A surface that sets charged side chains beside exposed hydrophobic ones poses a chemical problem: a binder must cover the nonpolar groups without stripping water from charges it cannot pair. The site studied here, on a signal transduction protein from Nitrospinota, presented such a mixture across its helices and neighbouring loops. All structures and outcomes described below were predicted computationally, and none was tested experimentally.

The target sequence, possibly a single domain of the protein, was: MTELPQSEHPREKLGDFMTTPVISIDVKATVQEAAYLMDTENASAILTTDNEKHVGIITERDFTRKVVGAGLPLSTPVSEVMSQPLYTLDRNNHILEAAEFMTDHNTRHITVTDQGKVVGIITVKNTFNYYMNLFGLGSYDPTTAAD

The starting binder was a nanobody with the sequence: QVQLVETGGGLVQPGGSLRLSCTASGFSFRIFSMRWVRQAPGKGLEWLSGINTDGSSTTYADSVKGRFTISRDNAKNTLYLQMNSLQPDDTAVYFCAADLVMRYGDVELIVPPVYWGQGTQVTVSS

In the starting model, the binder's first antigen-binding loop, CDR1, lay against target E100 and D104. CDR3 covered target F128, Y131 and F135, while the framework met the target's N-terminal segment. Each trial mutated the running best binder and was compared with it.

The first trial combined F27Y+L100I. In the binder, F27 of CDR1 only grazed target E100, whereas L100 of CDR3 rested against target A99 and E100. The variant came out behind in the prediction. It could not be placed reliably on the target, so the cost of the added hydroxyl could not be separated from that of the altered branching.

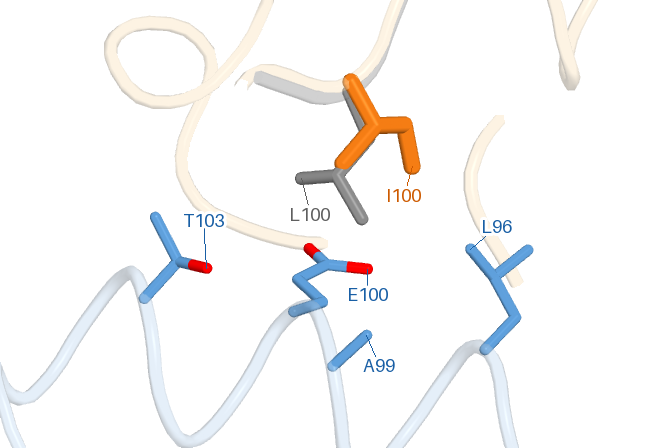
L100I is shown near target L96, A99, E100 and T103, with the variant laid onto the earlier pose; in close-ups the old side chain is gray, the new one orange and target residues blue. Each close-up shows one of several predicted models, with close polar atoms joined by dashes; some don't hold up in repeat predictions, and the text doesn't count them.

Trial 2 introduced I31R+V114K. Binder I31, in CDR1, had contacted target E100, T103 and D104, and V114, in CDR3, had touched target H9 and L96. The prediction put this pair far behind, with no dependable binding geometry. Long cationic chains may have fitted poorly where compact hydrophobic ones had sat, despite the nearby acids, although neither mutation was tested alone.

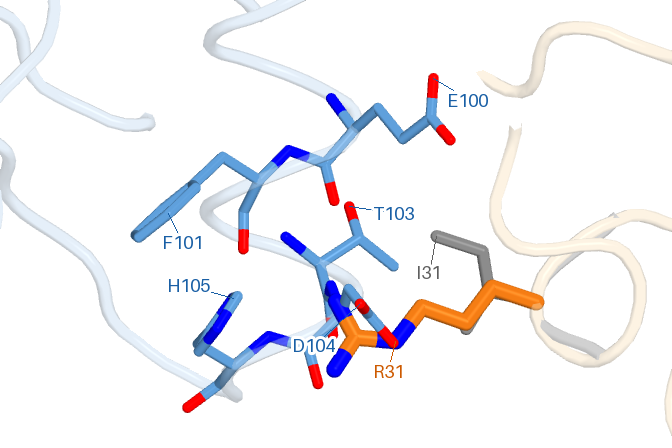
I31R is shown near target E100, T103 and D104, with the variant laid onto the earlier pose.

In trial 3, Y104E replaced a CDR3 tyrosine that lay against target V124, K125 and F128. This design came out ahead and became the running best. The glutamate kept contact with K125 and F128 and formed a salt bridge with target R108, a plausible source of the gain. Elsewhere, binder L45 reached target P5, while binder I31 and the S28 backbone lost contacts with target E100.

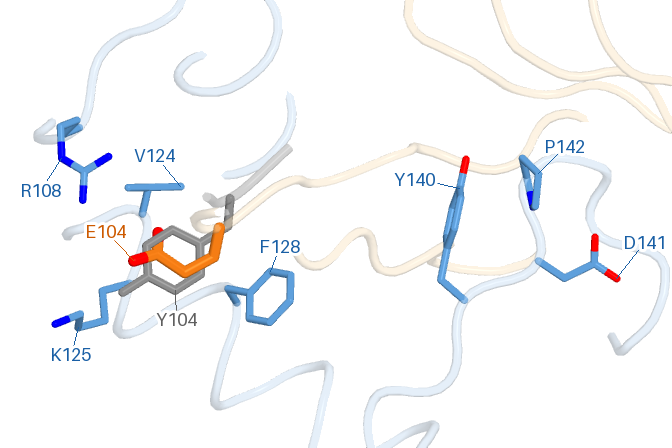
Y104E is shown with target R108, V124, K125 and F128.

Trial 4 tested F27Y+D99G, changing the binder phenylalanine at the edge of target E100 and a CDR3 aspartate with no persistent target contact. The result fell far behind, and its placement was uncertain. Glycine may have made CDR3 too flexible, but a contribution from F27Y could not be excluded.

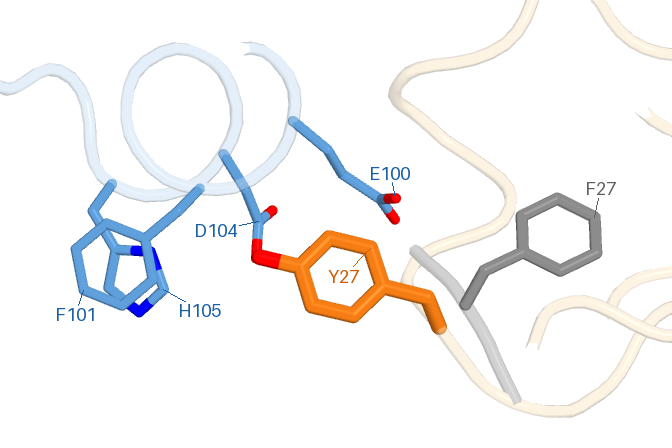
F27Y is shown near target E100, F101 and D104, with the variant superposed on the earlier pose.

The fifth trial, V111I, enlarged a CDR3 valine that touched target Y131 and F135. It finished about level with the running best and was not retained. Isoleucine contacted Y131 but not F135, and binder W116 picked up target L4, suggesting that either branched hydrophobic residue was acceptable here.

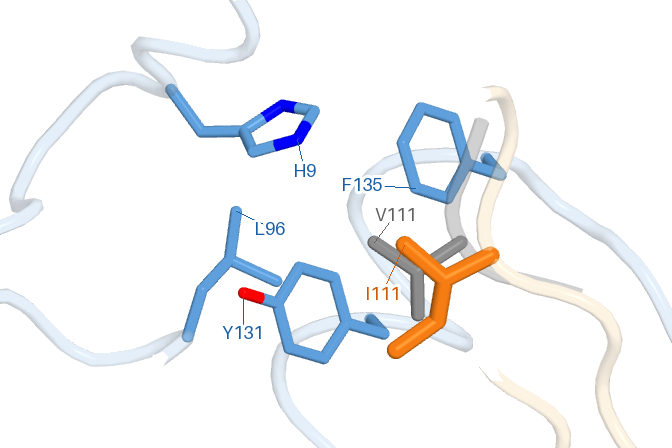
V111I is shown with target H9, L96, Y131 and F135.

Trial 6 paired F32K+T59G. Binder F32, in CDR1, had leaned on target E100, and T59, in CDR2, had only brushed target A145. In the prediction the pair came out far behind, leaving no trustworthy contacts to examine. Loss of aromatic packing or a loosened backbone around the glycine could each have been responsible.

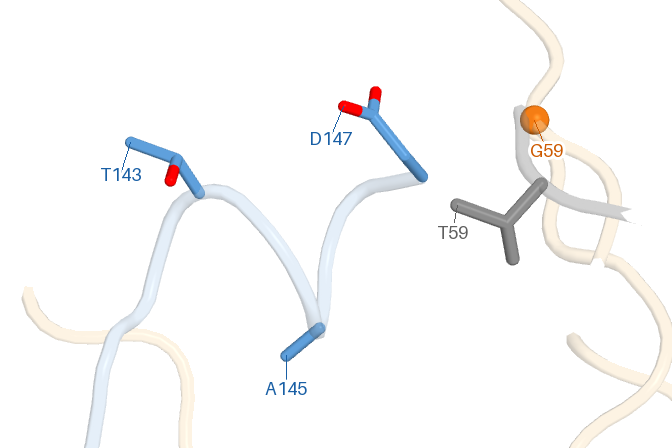
T59G is shown with target T143, A145 and D147.

In trial 7, N52Q lengthened a CDR2 side chain that had no regular partner on the target. The variant came out behind and had no well-defined position in the complex. The contacts did not explain why an extra methylene mattered.

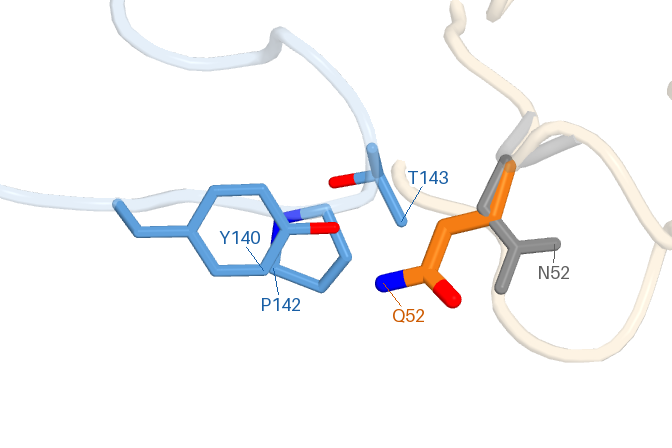
N52Q is shown near target Y140, P142 and T143, with the variant laid onto the earlier pose.

Trial 8 made the single mutation D99N, neutralising the CDR3 aspartate that lacked a stable target contact. It too finished behind. Asparagine likewise found no partner, but the binder shifted: its R30 gained a salt bridge to target E100, while its S28 lost a hydrogen bond to target D104 and its F32 left E100. The aspartate may therefore have helped to shape the loop, an inference also compatible with the earlier glycine variant.

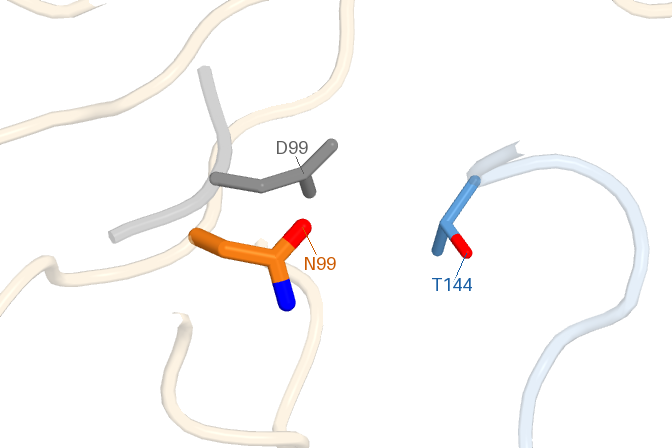
D99N is shown with target T144.

The ninth trial, E104D, shortened the binder glutamate that paired with target R108 and touched K125 and F128. The prediction was essentially unchanged, and glutamate stayed. Aspartate preserved the salt bridge and lay against target V124 and F128, so either length of acid appeared sufficient to reach the arginine.

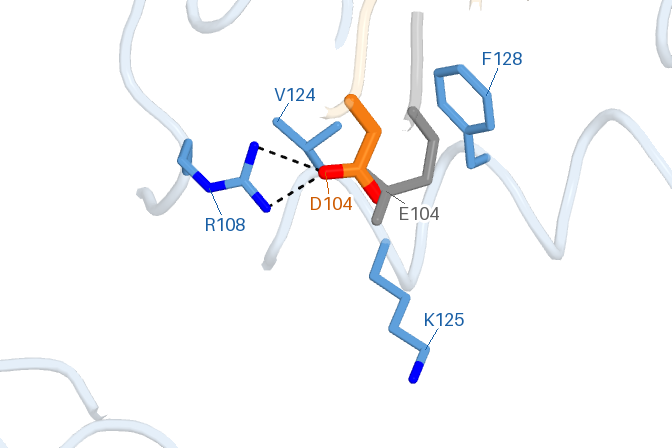
E104D is shown with target R108, V124, K125 and F128.

Trial 10 examined I51L, at a CDR2 position without lasting contact with the target. This exchange of isomers came out far behind, and no reliable complex emerged. The interface offered no explanation, although the different branching might have disturbed packing within the nanobody.

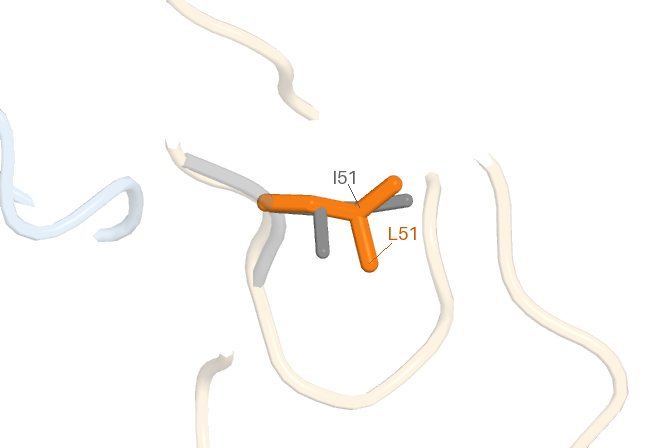
I51L is shown with the variant laid onto the earlier pose and no target residue close enough to draw.

Trial 11 combined V111I+P113S in CDR3, where the valine had contacted target Y131 and F135 and the proline had skimmed target S7 and H9. The pair came out ahead, and both mutations were carried forward. Binder I111 touched Y131, and S113 made a backbone hydrogen bond to S7. Binder Y115 also settled against target E100, while W47 and M102 lost contact with target A145 and Y131, respectively. Because V111I alone had made little difference, the gain probably depended on P113S. Replacing proline frees a backbone amide and relaxes the chain, which may have suited the target's N-terminal loop.

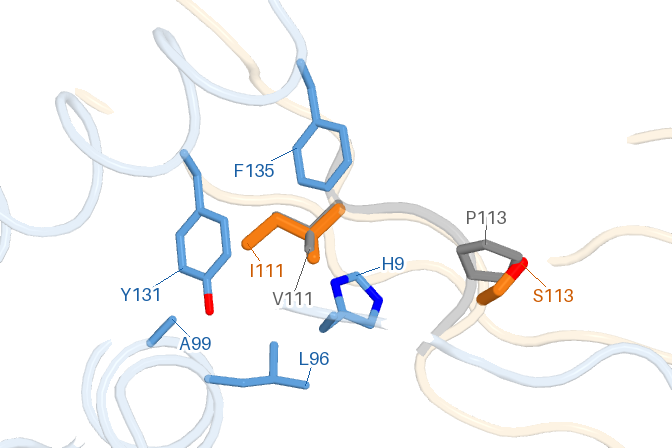
V111I+P113S is shown with target H9, L96, Y131 and F135.

In trial 12, F32K+V107I altered the binder ring beside target E100 and a CDR3 valine resting on target F128. The prediction placed the variant behind. Binder K32 formed a salt bridge with E100 and I107 still touched F128; in the framework, W47 regained target A145 and F95 lost target L4. An exposed ion pair may not have repaid the loss of the ring, though F32K was never tested by itself.

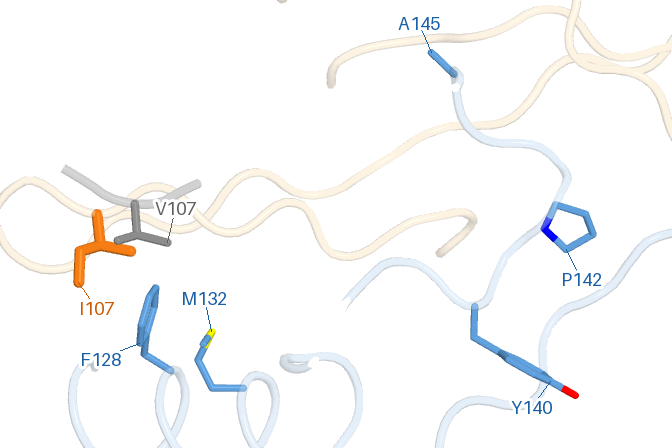
V107I is shown with target F128, M132 and Y140.

Trial 13 introduced M102I+L109F in CDR3. The methionine had fitted against target A99, T127 and F128, and the leucine against target F128, Y131 and M132. This design fell far behind and could not be positioned with confidence. Since both replacements were hydrophobic, shape was the likelier problem, whether from the stiffer isoleucine, the bulkier phenylalanine or both.

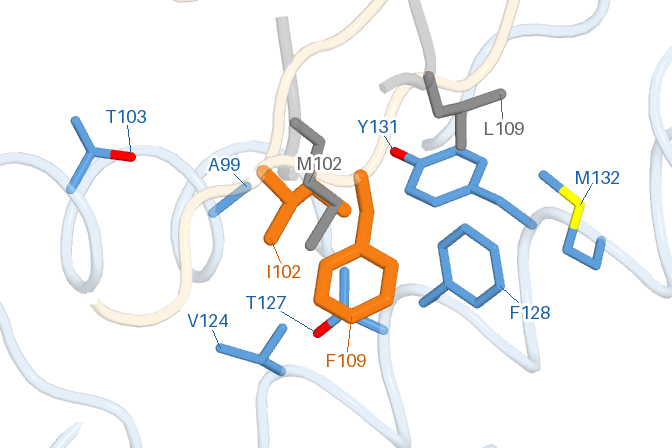
M102I+L109F is shown with target A99, T127, F128, Y131 and M132.

In trial 14, Y115F removed the hydroxyl from a CDR3 tyrosine that lay against target E100 and hydrogen-bonded to it. The variant came out far behind. Phenylalanine contacted target L96 instead, and the binder moved, gaining some packing but losing contacts of its S28 and I31 with target D104 and of its F32 with E100. The hydroxyl's bond to the carboxylate thus seemed to help hold the interface in register.

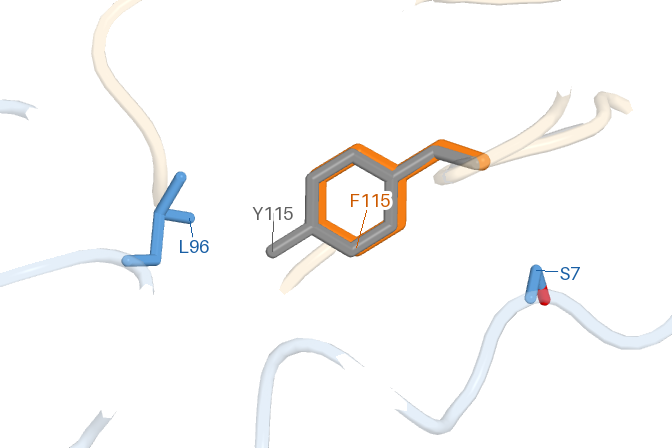
Y115F is shown near target S7 and L96, with the old binder laid onto the new pose.

Trial 15 tested E104Y+V107N. Both binder residues touched target F128 in the running best, where the glutamate no longer showed its salt bridge to target R108. The pair came out ahead in the prediction and was kept. The restored tyrosine spread across target V124, K125 and F128, binder N107 remained against F128, and binder W47 recovered target A145. Broader packing may have been worth more than an unpaired acid. However, glutamate had been preferred in trial 3, and neither mutation was isolated here, so the credit could not be assigned.

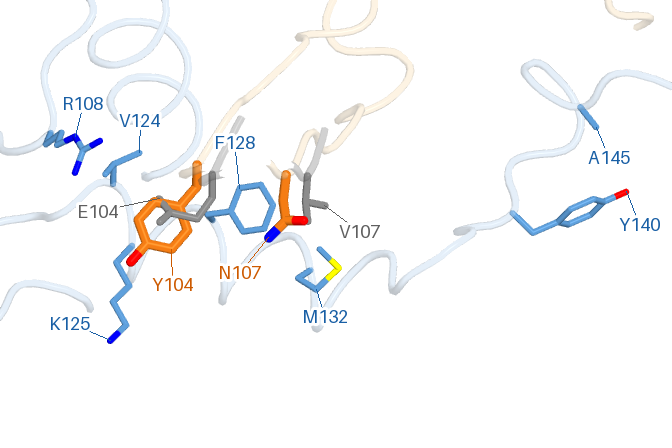
E104Y+V107N is shown with target R108, V124, K125 and F128.

This last variant was the best overall. It differed from the start by V107N+V111I+P113S and came out far ahead of it, although its interface was predicted with only moderate confidence.

Its sequence was: QVQLVETGGGLVQPGGSLRLSCTASGFSFRIFSMRWVRQAPGKGLEWLSGINTDGSSTTYADSVKGRFTISRDNAKNTLYLQMNSLQPDDTAVYFCAADLVMRYGDNELIIPSVYWGQGTQVTVSS

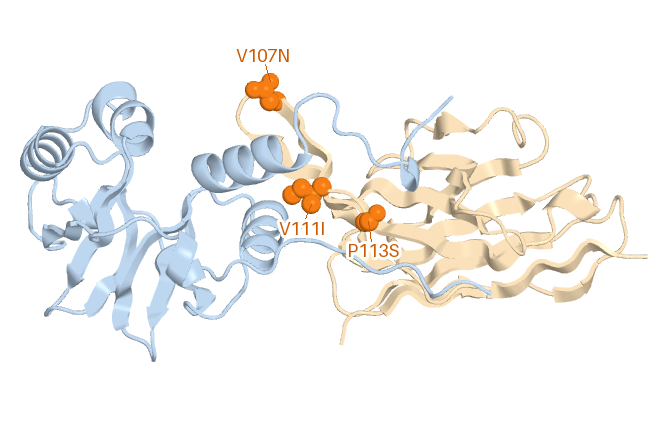
The final complex is shown with the target pale blue, the binder pale orange and the side chains that differ from the start as orange spheres.

Taken together, the predictions favoured a binder with aliphatic CDR3 side chains on the target's hydrophobic helical surface: L100, M102, L109, and valine or isoleucine at 111. Target E100 was best met by the hydroxyl of binder Y115, with F32 alongside, and target D104 by binder S28, R30 and I31. Binder position 104 accepted an acid able to reach target R108 or, together with N107, a tyrosine lying across target V124, K125 and F128. Serine at binder position 113 allowed a backbone hydrogen bond to the target's N-terminal loop, which framework F95 and W116 also covered.

The predictions disfavoured removing the Y115 hydroxyl, and even conservative changes at binder I51, N52 and D99, despite their lack of steady target contacts. On the weaker evidence of paired mutations, they also argued against positive charges at binder positions 31, 32 and 114, tyrosine at 27, glycine at 59, and altered branching or bulk at 100, 102 and 109.